Mutations in a minibinder designed against head decoration protein

The starting design was an 85-residue, three-helix minibinder that lay with its first two helices against the target, head decoration protein. All structures and binding effects described here were predicted by computation, and none was measured.

Target sequence: MSSRQDFAPKLVGTTGQVTFEFLGELAVGETISTEVVTAAVYSGTDAAPSALIDGAAASSGTQVTQALTGGEEGVIYKLTCTITTSAGNTLVKTGFLAVIPDLP

Starting binder sequence: SEQAARFLRELYRKYIKRLLARGRRVLREGTEEARRDLETYISRVLSTSKLLLKFYSENDFLFNLTRKLTNEFIRAAKRVMKAVN

This is the structural model for those sequences.
Amino acid sequence: MSSRQDFAPKLVGTTGQVTFEFLGELAVGETISTEVVTAAVYSGTDAAPSALIDGAAASSGTQVTQALTGGEEGVIYKLTCTITTSAGNTLVKTGFLAVIPDLP
Amino acid sequence: SEQAARFLRELYRKYIKRLLARGRRVLREGTEEARRDLETYISRVLSTSKLLLKFYSENDFLFNLTRKLTNEFIRAAKRVMKAVN
Repeated sequence: MSSRQDFAPKLVGTTGQVTFEFLGELAVGETISTEVVTAAVYSGTDAAPSALIDGAAASSGTQVTQALTGGEEGVIYKLTCTITTSAGNTLVKTGFLAVIPDLP
Repeated sequence: SEQAARFLRELYRKYIKRLLARGRRVLREGTEEARRDLETYISRVLSTSKLLLKFYSENDFLFNLTRKLTNEFIRAAKRVMKAVN
């Protein structure tokens, strides 16, 4: 079963970043070899949810970071981080992100 | 989770600050435009609260925090609406 987390919401029209932590899922000495973060709509309407993903994911130690941009107001996105490891394992974590208005 | 809680507390602090500013504008200007802006703002904050409560429906801590912050906003909004009517 994949792990889930709830990210802090993102304000519409801003840039942001999310981090997936794999420390608890990696064995001693096991490292991240590849990483990809994808976005899908969990709730609401966005015809092009992939536009939320701003460039390639990056790994550092046991963490994967993904820059975000855009997003439709009122949409909840499911972000899926898939990694491969130095031991040949494939690990997946999911996180949920709400895009909300700042309402200045 | 700690990051999300800090975000929510700051967000609703701003919502209340901006609500009060709109109330002061209504008292100062007395225009229908100012009143409509205040009412629209209240409606949009409550709509956003609805989204966040749905979003956190399976996270007891953040759900309860969001509900508490929403209730604080509602109480402030009621006071402002009483003051401008």

On the binder's first helix, Ala4, Phe7 and Leu11 covered a patch formed by target Ala8, Pro9, Leu11 and Ile100. Further along, binder Tyr15, Arg18 and Arg22 hydrogen-bonded to the backbone of the target's C-terminal tail, Pro101 to Pro104. On the second helix, binder Tyr41, Arg44 and Val45 gathered around target Leu103, Thr48 and Leu52 met target Ile100, and Leu51, Lys54 and Phe55 reached the target's strands. Each new design was made from, and compared with, the current lead, initially this starting design.

The first design changed Leu52 to Asn and Glu58 to Leu, which rendered the binder far less potent in the prediction. Binder Leu52 had rested against target Pro9 and Ile100, while Glu58 only grazed target Arg4. The variant could not be placed reliably, so its contacts were unknown. A polar amide in a hydrophobic patch was the likelier cause, although the mutations were not separated.

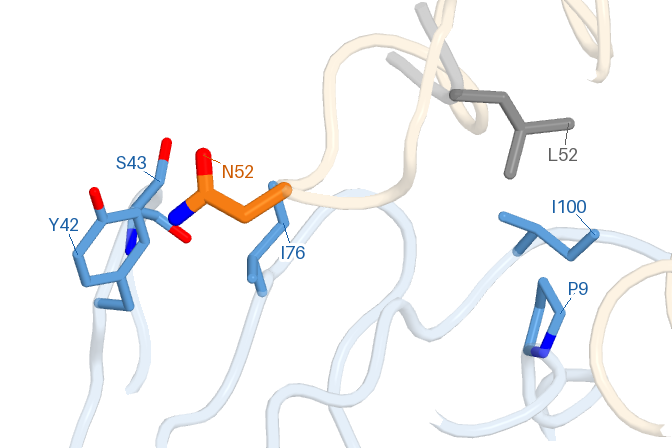
Leu52 to Asn, overlaid on the starting pose near target Pro9, Ile76 and Ile100, with the old side chain gray, the new one orange and target residues blue. Dashes in these pictures mark polar contacts in a single prediction; the text counts only contacts that most of the models share.

Once Arg22 to Asn and Glu58 to His were in the sequence, predicted affinity was lower. Binder His58 leaned on target Arg4 and hydrogen-bonded to target Asp6. However, the shorter Asn22 lost arginine's bond to the target Pro104 backbone, and binder Tyr15 lost its bond to target Pro101. Losses at the tail appeared to outweigh the new contacts.

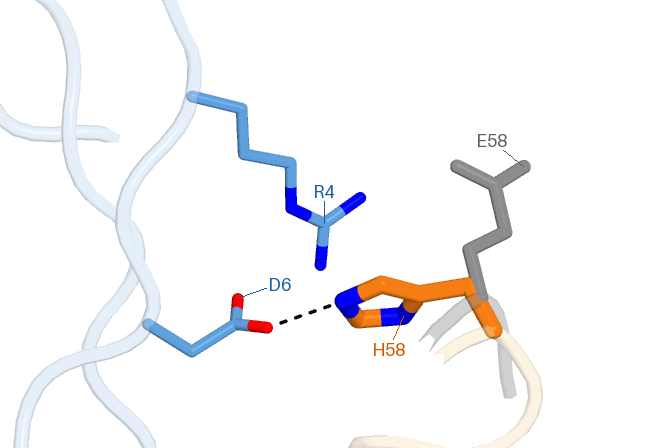
Glu58 to His, with target Arg4 and Asp6.

The modelled interaction between the target and the variant carrying Gln3 to Glu and Asn71 to Lys was essentially unaffected. Binder Gln3 had only brushed target Ala8, and neither new residue made a persistent contact. Both charges apparently lay too far from the target to matter.

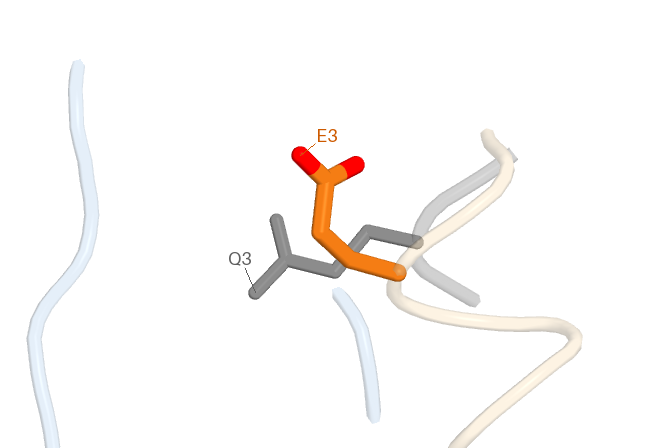
Gln3 to Glu, with no target residue close enough to be drawn.

For Tyr56 to His, the predicted result was little change in binding. This binder loop residue had lain against target Asp6, which the smaller histidine scarcely reached, suggesting that the contact contributed little.

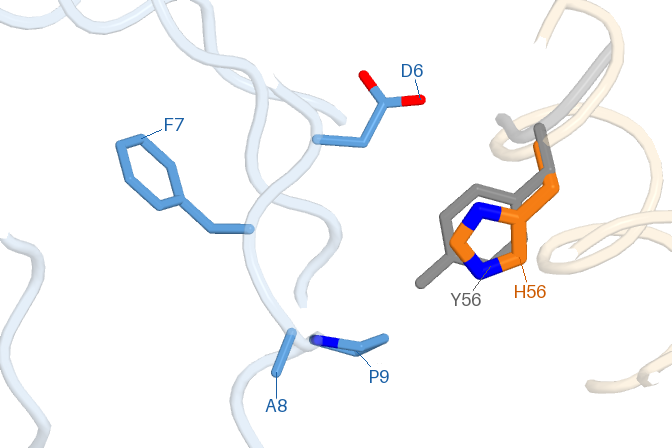
Tyr56 to His, with target Asp6, Phe7, Ala8 and Pro9.

Arg44 to Val together with Val45 to Ser rendered the binder much less potent in the model. Both original residues had touched target Leu103, and Arg44 had formed a salt bridge with target Glu73. No dependable binding position emerged. Valine cannot pair with a carboxylate and serine offers little hydrophobic surface, so either mutation could have been responsible.

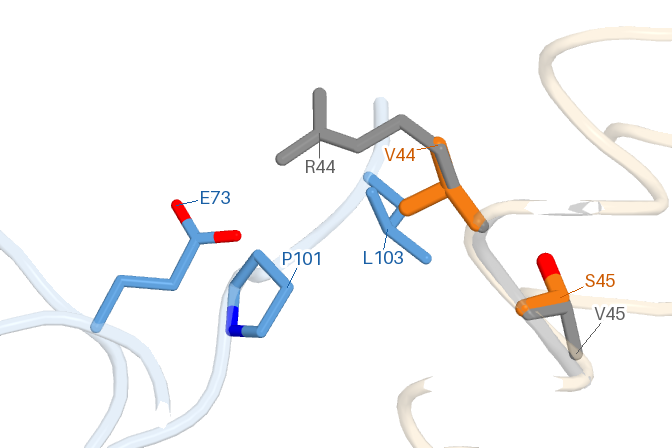
Arg44 to Val and Val45 to Ser, overlaid on the starting pose, with target Glu73, Pro101 and Leu103.

With Arg22 to Trp and Arg44 to Tyr in place, computed affinity was much lower. Binder Tyr44 stayed against target Leu103 but gave up the Glu73 salt bridge, and Trp22 made no lasting contact. Binder Tyr15 and Arg18 also lost backbone bonds to target Pro101 and Asp102. Aromatic bulk seemed a poor substitute for arginine's charge and hydrogen bonding.

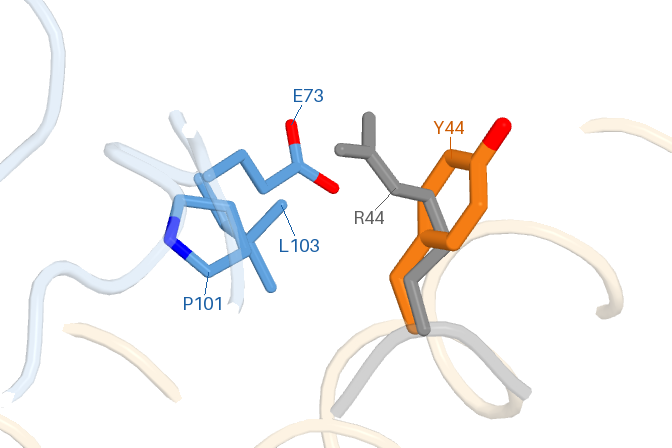
Arg44 to Tyr, with target Glu73, Pro101 and Leu103.

The predicted interaction of the variant with Tyr15 to Arg and Arg22 to Met suffered heavily. Binder Arg15 bonded to the target backbone at Leu103 instead of Pro101, and Met22 did not hold target Pro104. Binder Arg18 picked up that bond but lost its salt bridge and backbone bond to target Asp102, while binder Phe7 left target Ile100. The rearranged network was apparently a poorer fit to the tail.

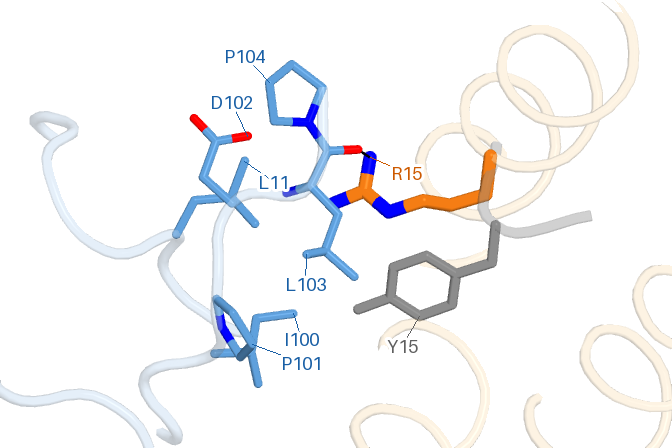
Tyr15 to Arg, with target Leu11 and Ile100 to Pro104.

The net effect of Arg22 to Lys and Arg44 to Leu was poorer predicted binding. Binder Lys22 kept the positive charge but only skimmed target Pro104, and Leu44 retained target Leu103 without the Glu73 salt bridge. Bonds from binder Tyr15 to target Pro101 and from binder Arg18 to target Asp102 also disappeared. Charge alone may not have replaced the reach of arginine's guanidinium group.

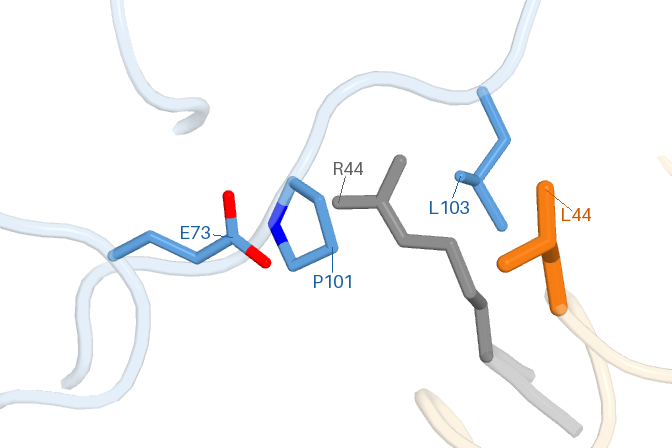
Arg44 to Leu, with target Glu73, Pro101 and Leu103.

Lys54 to Val left the binder about as potent as before in the prediction. The hydrogen bond to target Ser43 was lost, while binder Tyr56 gained one to the backbone of target Phe7. The lysine's bond was probably either minor or readily offset.

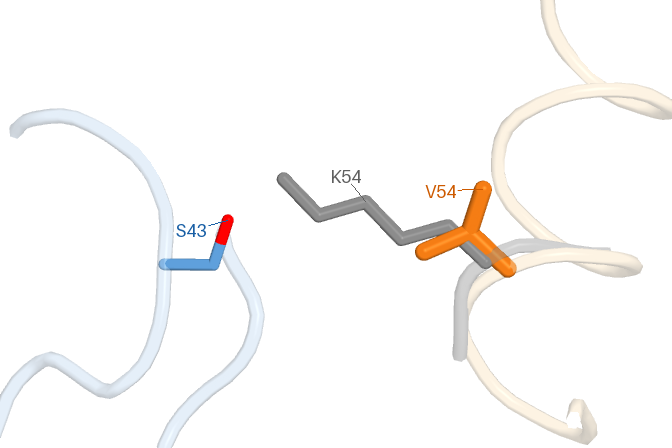
Lys54 to Val, with target Ser43.

After Arg22 to Ile and Asn59 to Tyr were introduced, expected affinity was lower. Where binder Asn59 had hardly reached target Asp6, Tyr59 lay against it and hydrogen-bonded to target Arg4. Ile22 lost the bond to target Pro104, which binder Arg18 took over, and the first helix shed contacts with target Ala8, Leu11 and Pro101. Replacing Arg22 had again accompanied a decline, though always alongside another mutation.

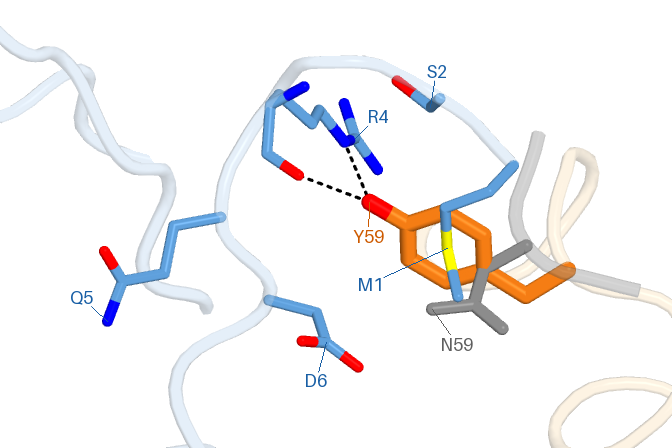
Asn59 to Tyr, with target Met1, Ser2, Arg4, Gln5 and Asp6.

The computed interaction with a variant carrying only Asn71 to Lys was largely unaffected. Neither side chain at this position on the binder's third helix engaged the target, consistent with the earlier design that included this mutation.

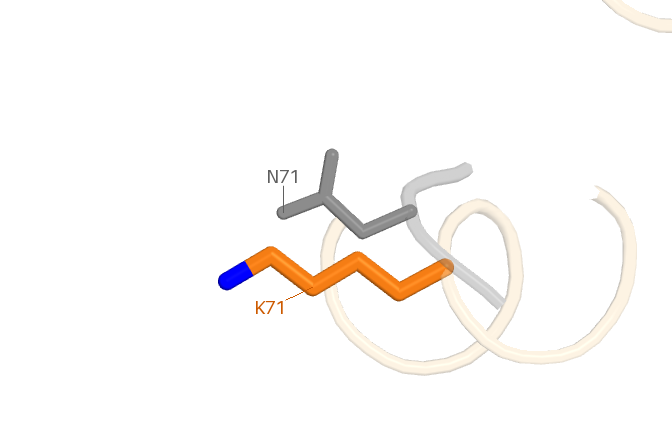
Asn71 to Lys, with no target residue near enough to be shown.

For Ala4 to Thr with Val45 to Glu, the prediction was far poorer binding. Binder Thr4 kept the contact with target Ala8, but Glu45 nearly lost target Leu103. Contacts from binder Phe7, Tyr15 and Arg18 to target Ile100, Pro101 and Asp102 also fell away. A carboxylate beside the target's leucine was the more plausible cause, in line with the earlier design that placed serine there.

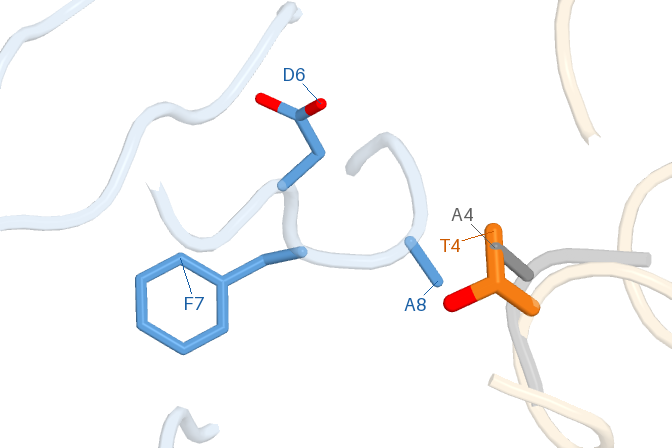
Ala4 to Thr, with target Asp6, Phe7 and Ala8.

Gln3 to Glu combined with Asn59 to Gly rendered the binder more potent in the model, and this design became the current lead. The contacts did not explain the gain. Binder Glu3 still only brushed target Ala8, Gly59 made no sustained contact, and binder Asp60 came near the like-charged target Asp6. Contacts from binder Leu52 to target Pro9 and from Phe55 to target Leu97 were lost. Since Glu3 had seemed neutral earlier, glycine may have let the loop settle differently, but it was not tested alone.

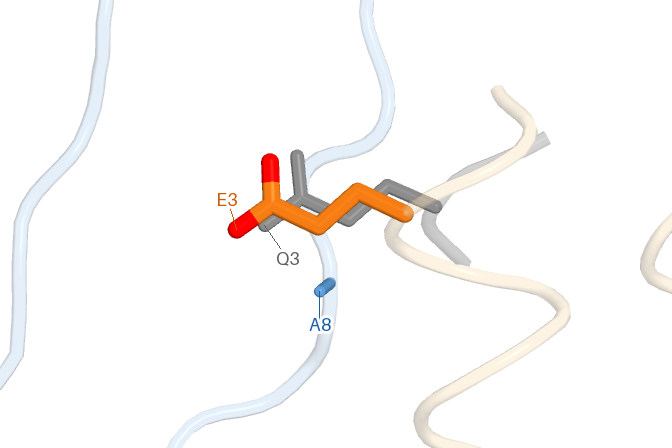
Gln3 to Glu, with target Ala8.

Once Ala4 to Glu and Leu52 to Val were added, predicted affinity was far lower. Binder Glu4 gained a bond to the target Ala8 backbone, and Val52 touched target Pro9 where leucine had touched Ile100. Binder Tyr56 and Ser57 formed bonds to target Phe7 and Asp6, while binder Phe7 left target Ala8. The contacts gave no clear explanation, though both replacements of Leu52 suggested that its size and hydrophobicity mattered.

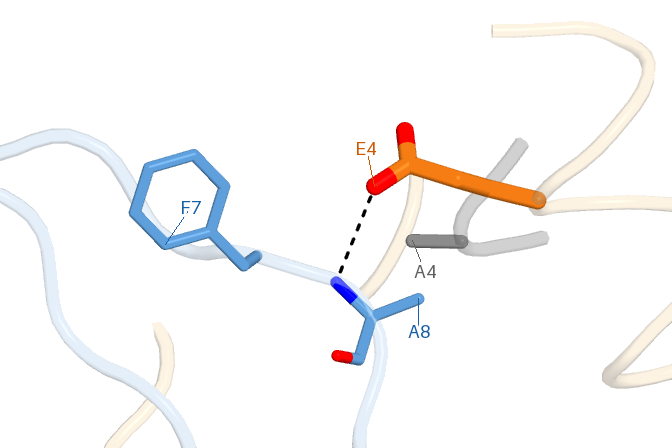
Ala4 to Glu, with target Phe7 and Ala8.

The modelled interaction of the variant with Tyr15 to Leu and Arg18 to Gln suffered. Binder Leu15 and Gln18 still touched target Leu103 and Pro104, respectively, but their backbone bonds to the tail and the salt bridge to target Asp102 were gone. Binder Tyr41 and Val45 also lost contacts with target Leu103. Packing alone was apparently insufficient to hold the tail.

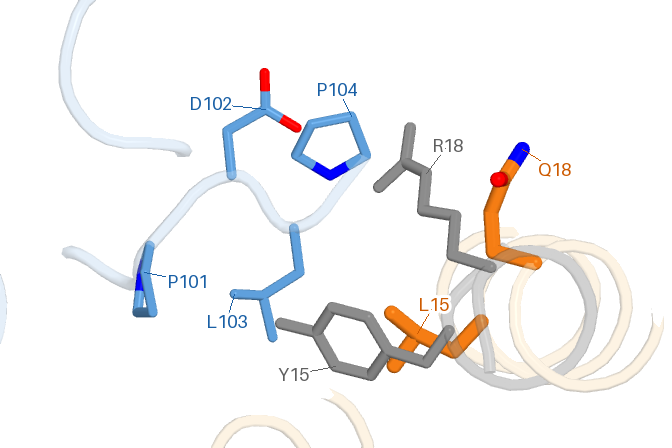
Arg18 to Gln and Tyr15 to Leu, with target Pro101 to Pro104.

The overall result of Thr48 to Glu and Leu51 to His was much poorer computed binding. Binder Glu48 touched target Pro101 as well as Ile100, whereas His51 largely withdrew from target Gly74 and Ile76. The salt bridge to target Glu73 was lost, as were contacts from binder Tyr15 and Val45 to the tail. These more polar side chains probably suited the hydrophobic surface poorly.

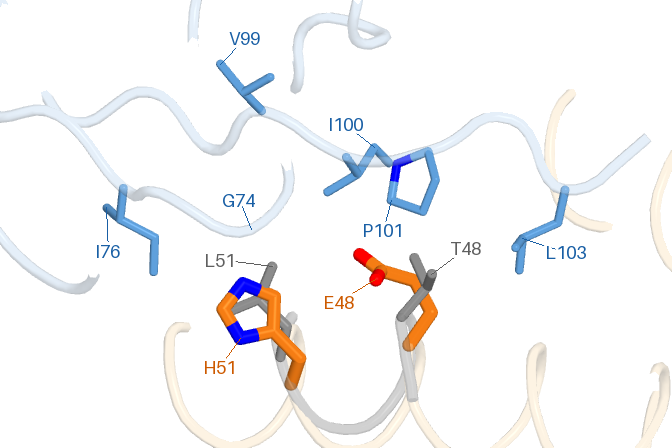
Thr48 to Glu and Leu51 to His, with target Gly74, Ile76, Ile100 and Pro101.

Phe55 to Ala rendered the binder more potent in the prediction, and this design became the current lead. The ring had touched target Arg4, Asp6, Ile76 and Phe96. Alanine kept the Ile76 contact and the backbone bond to target Arg4, while binder Leu11, Leu51 and Leu52 gained contacts with target Ile100, Ala98 and Pro9, respectively. Removing the ring may have let the helices seat more closely. Binder Phe7 left target Leu11, and Tyr15 lost its bond to target Pro101, so neither contact appeared essential.

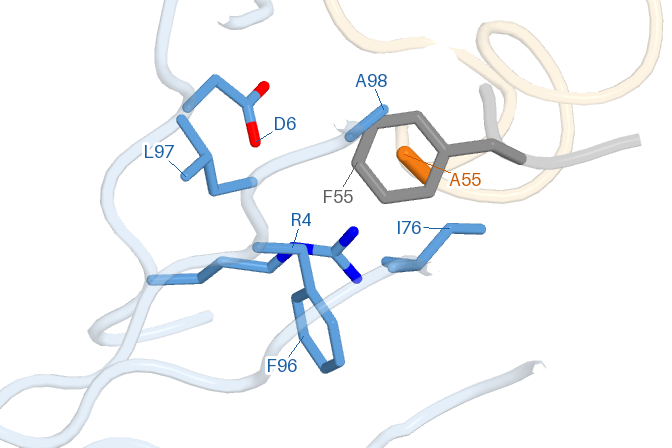
Phe55 to Ala, with target Arg4, Asp6, Ile76, Phe96 and Ala98.

With Lys54 to Leu in the sequence, expected affinity was about the same. Binder Leu54 kept the contact with target Ile76 but lost target Ser43, and binder Phe7 regained target Leu11. As with valine, the bond to Ser43 appeared dispensable.

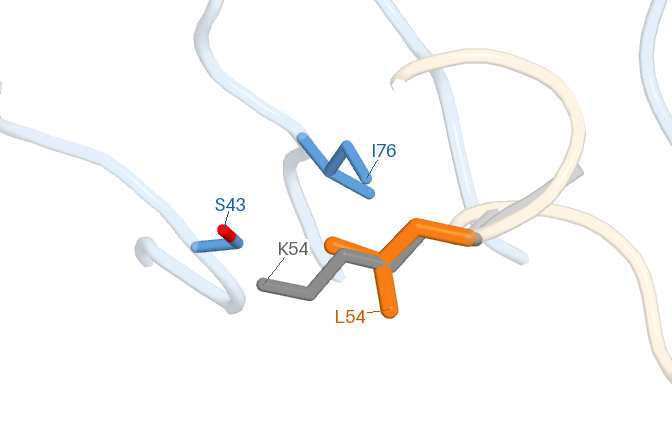
Lys54 to Leu, with target Ser43 and Ile76.

The predicted interaction between the target and the Ser57 to Tyr variant was practically unaffected. This binder loop position traded a hydrogen bond to target Arg4 for packing against the same residue, apparently an even exchange.

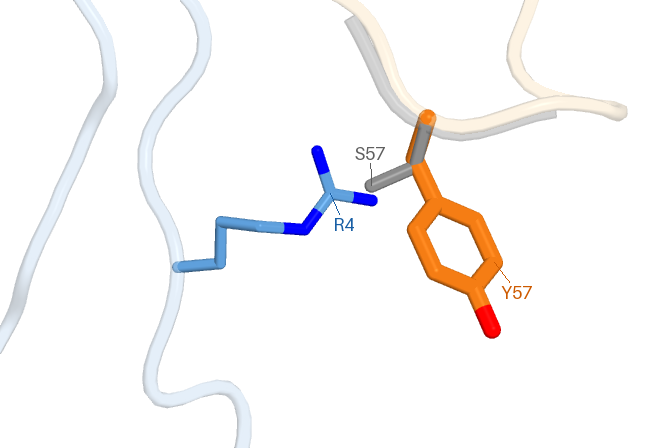
Ser57 to Tyr, with target Arg4.

The best design overall carried Gln3 to Glu, Asn59 to Gly and Phe55 to Ala. Its interface was modelled with confidence, and its predicted binding was far better than that of the starting design.

Final binder sequence: SEEAARFLRELYRKYIKRLLARGRRVLREGTEEARRDLETYISRVLSTSKLLLKAYSEGDFLFNLTRKLTNEFIRAAKRVMKAVN

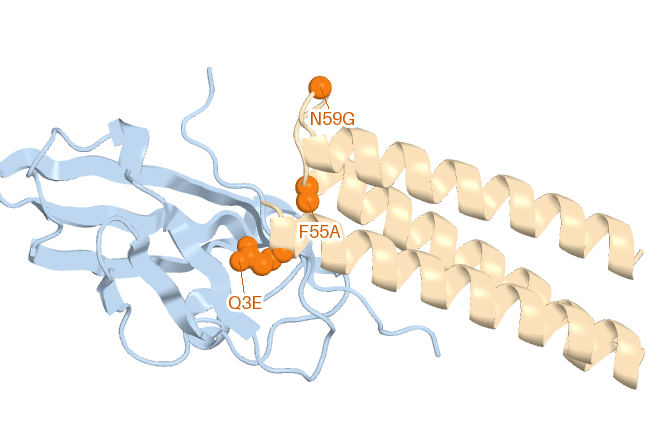
The whole final complex, with the target pale blue, the binder pale orange and side chains that differ from the start as orange spheres.

Taken together, the predictions favored a polar grip on the target's tail beside a hydrophobic center. The grip came from binder Arg18 at target Asp102 and Leu103, Arg22 at target Pro104, and Arg44 at target Glu73. Binder Tyr15, Tyr41 and Val45 surrounded target Leu103. In the center, binder Phe7, Leu11, Thr48, Leu51 and Leu52 covered target Pro9, Ile76, Ala98 and Ile100. The predictions preferred alanine to phenylalanine at binder position 55, and possibly glycine at 59, while tolerating the substitutions tried at 54, 56, 57 and 71.

They argued against replacing the three arginines, shortening Leu52, or placing charged or more polar side chains at binder positions 45, 48, 51 and 52, although this evidence came from paired mutations. Extra contacts with the target's N-terminal loop did not compensate, in the predictions, for disturbing the tail or the hydrophobic center.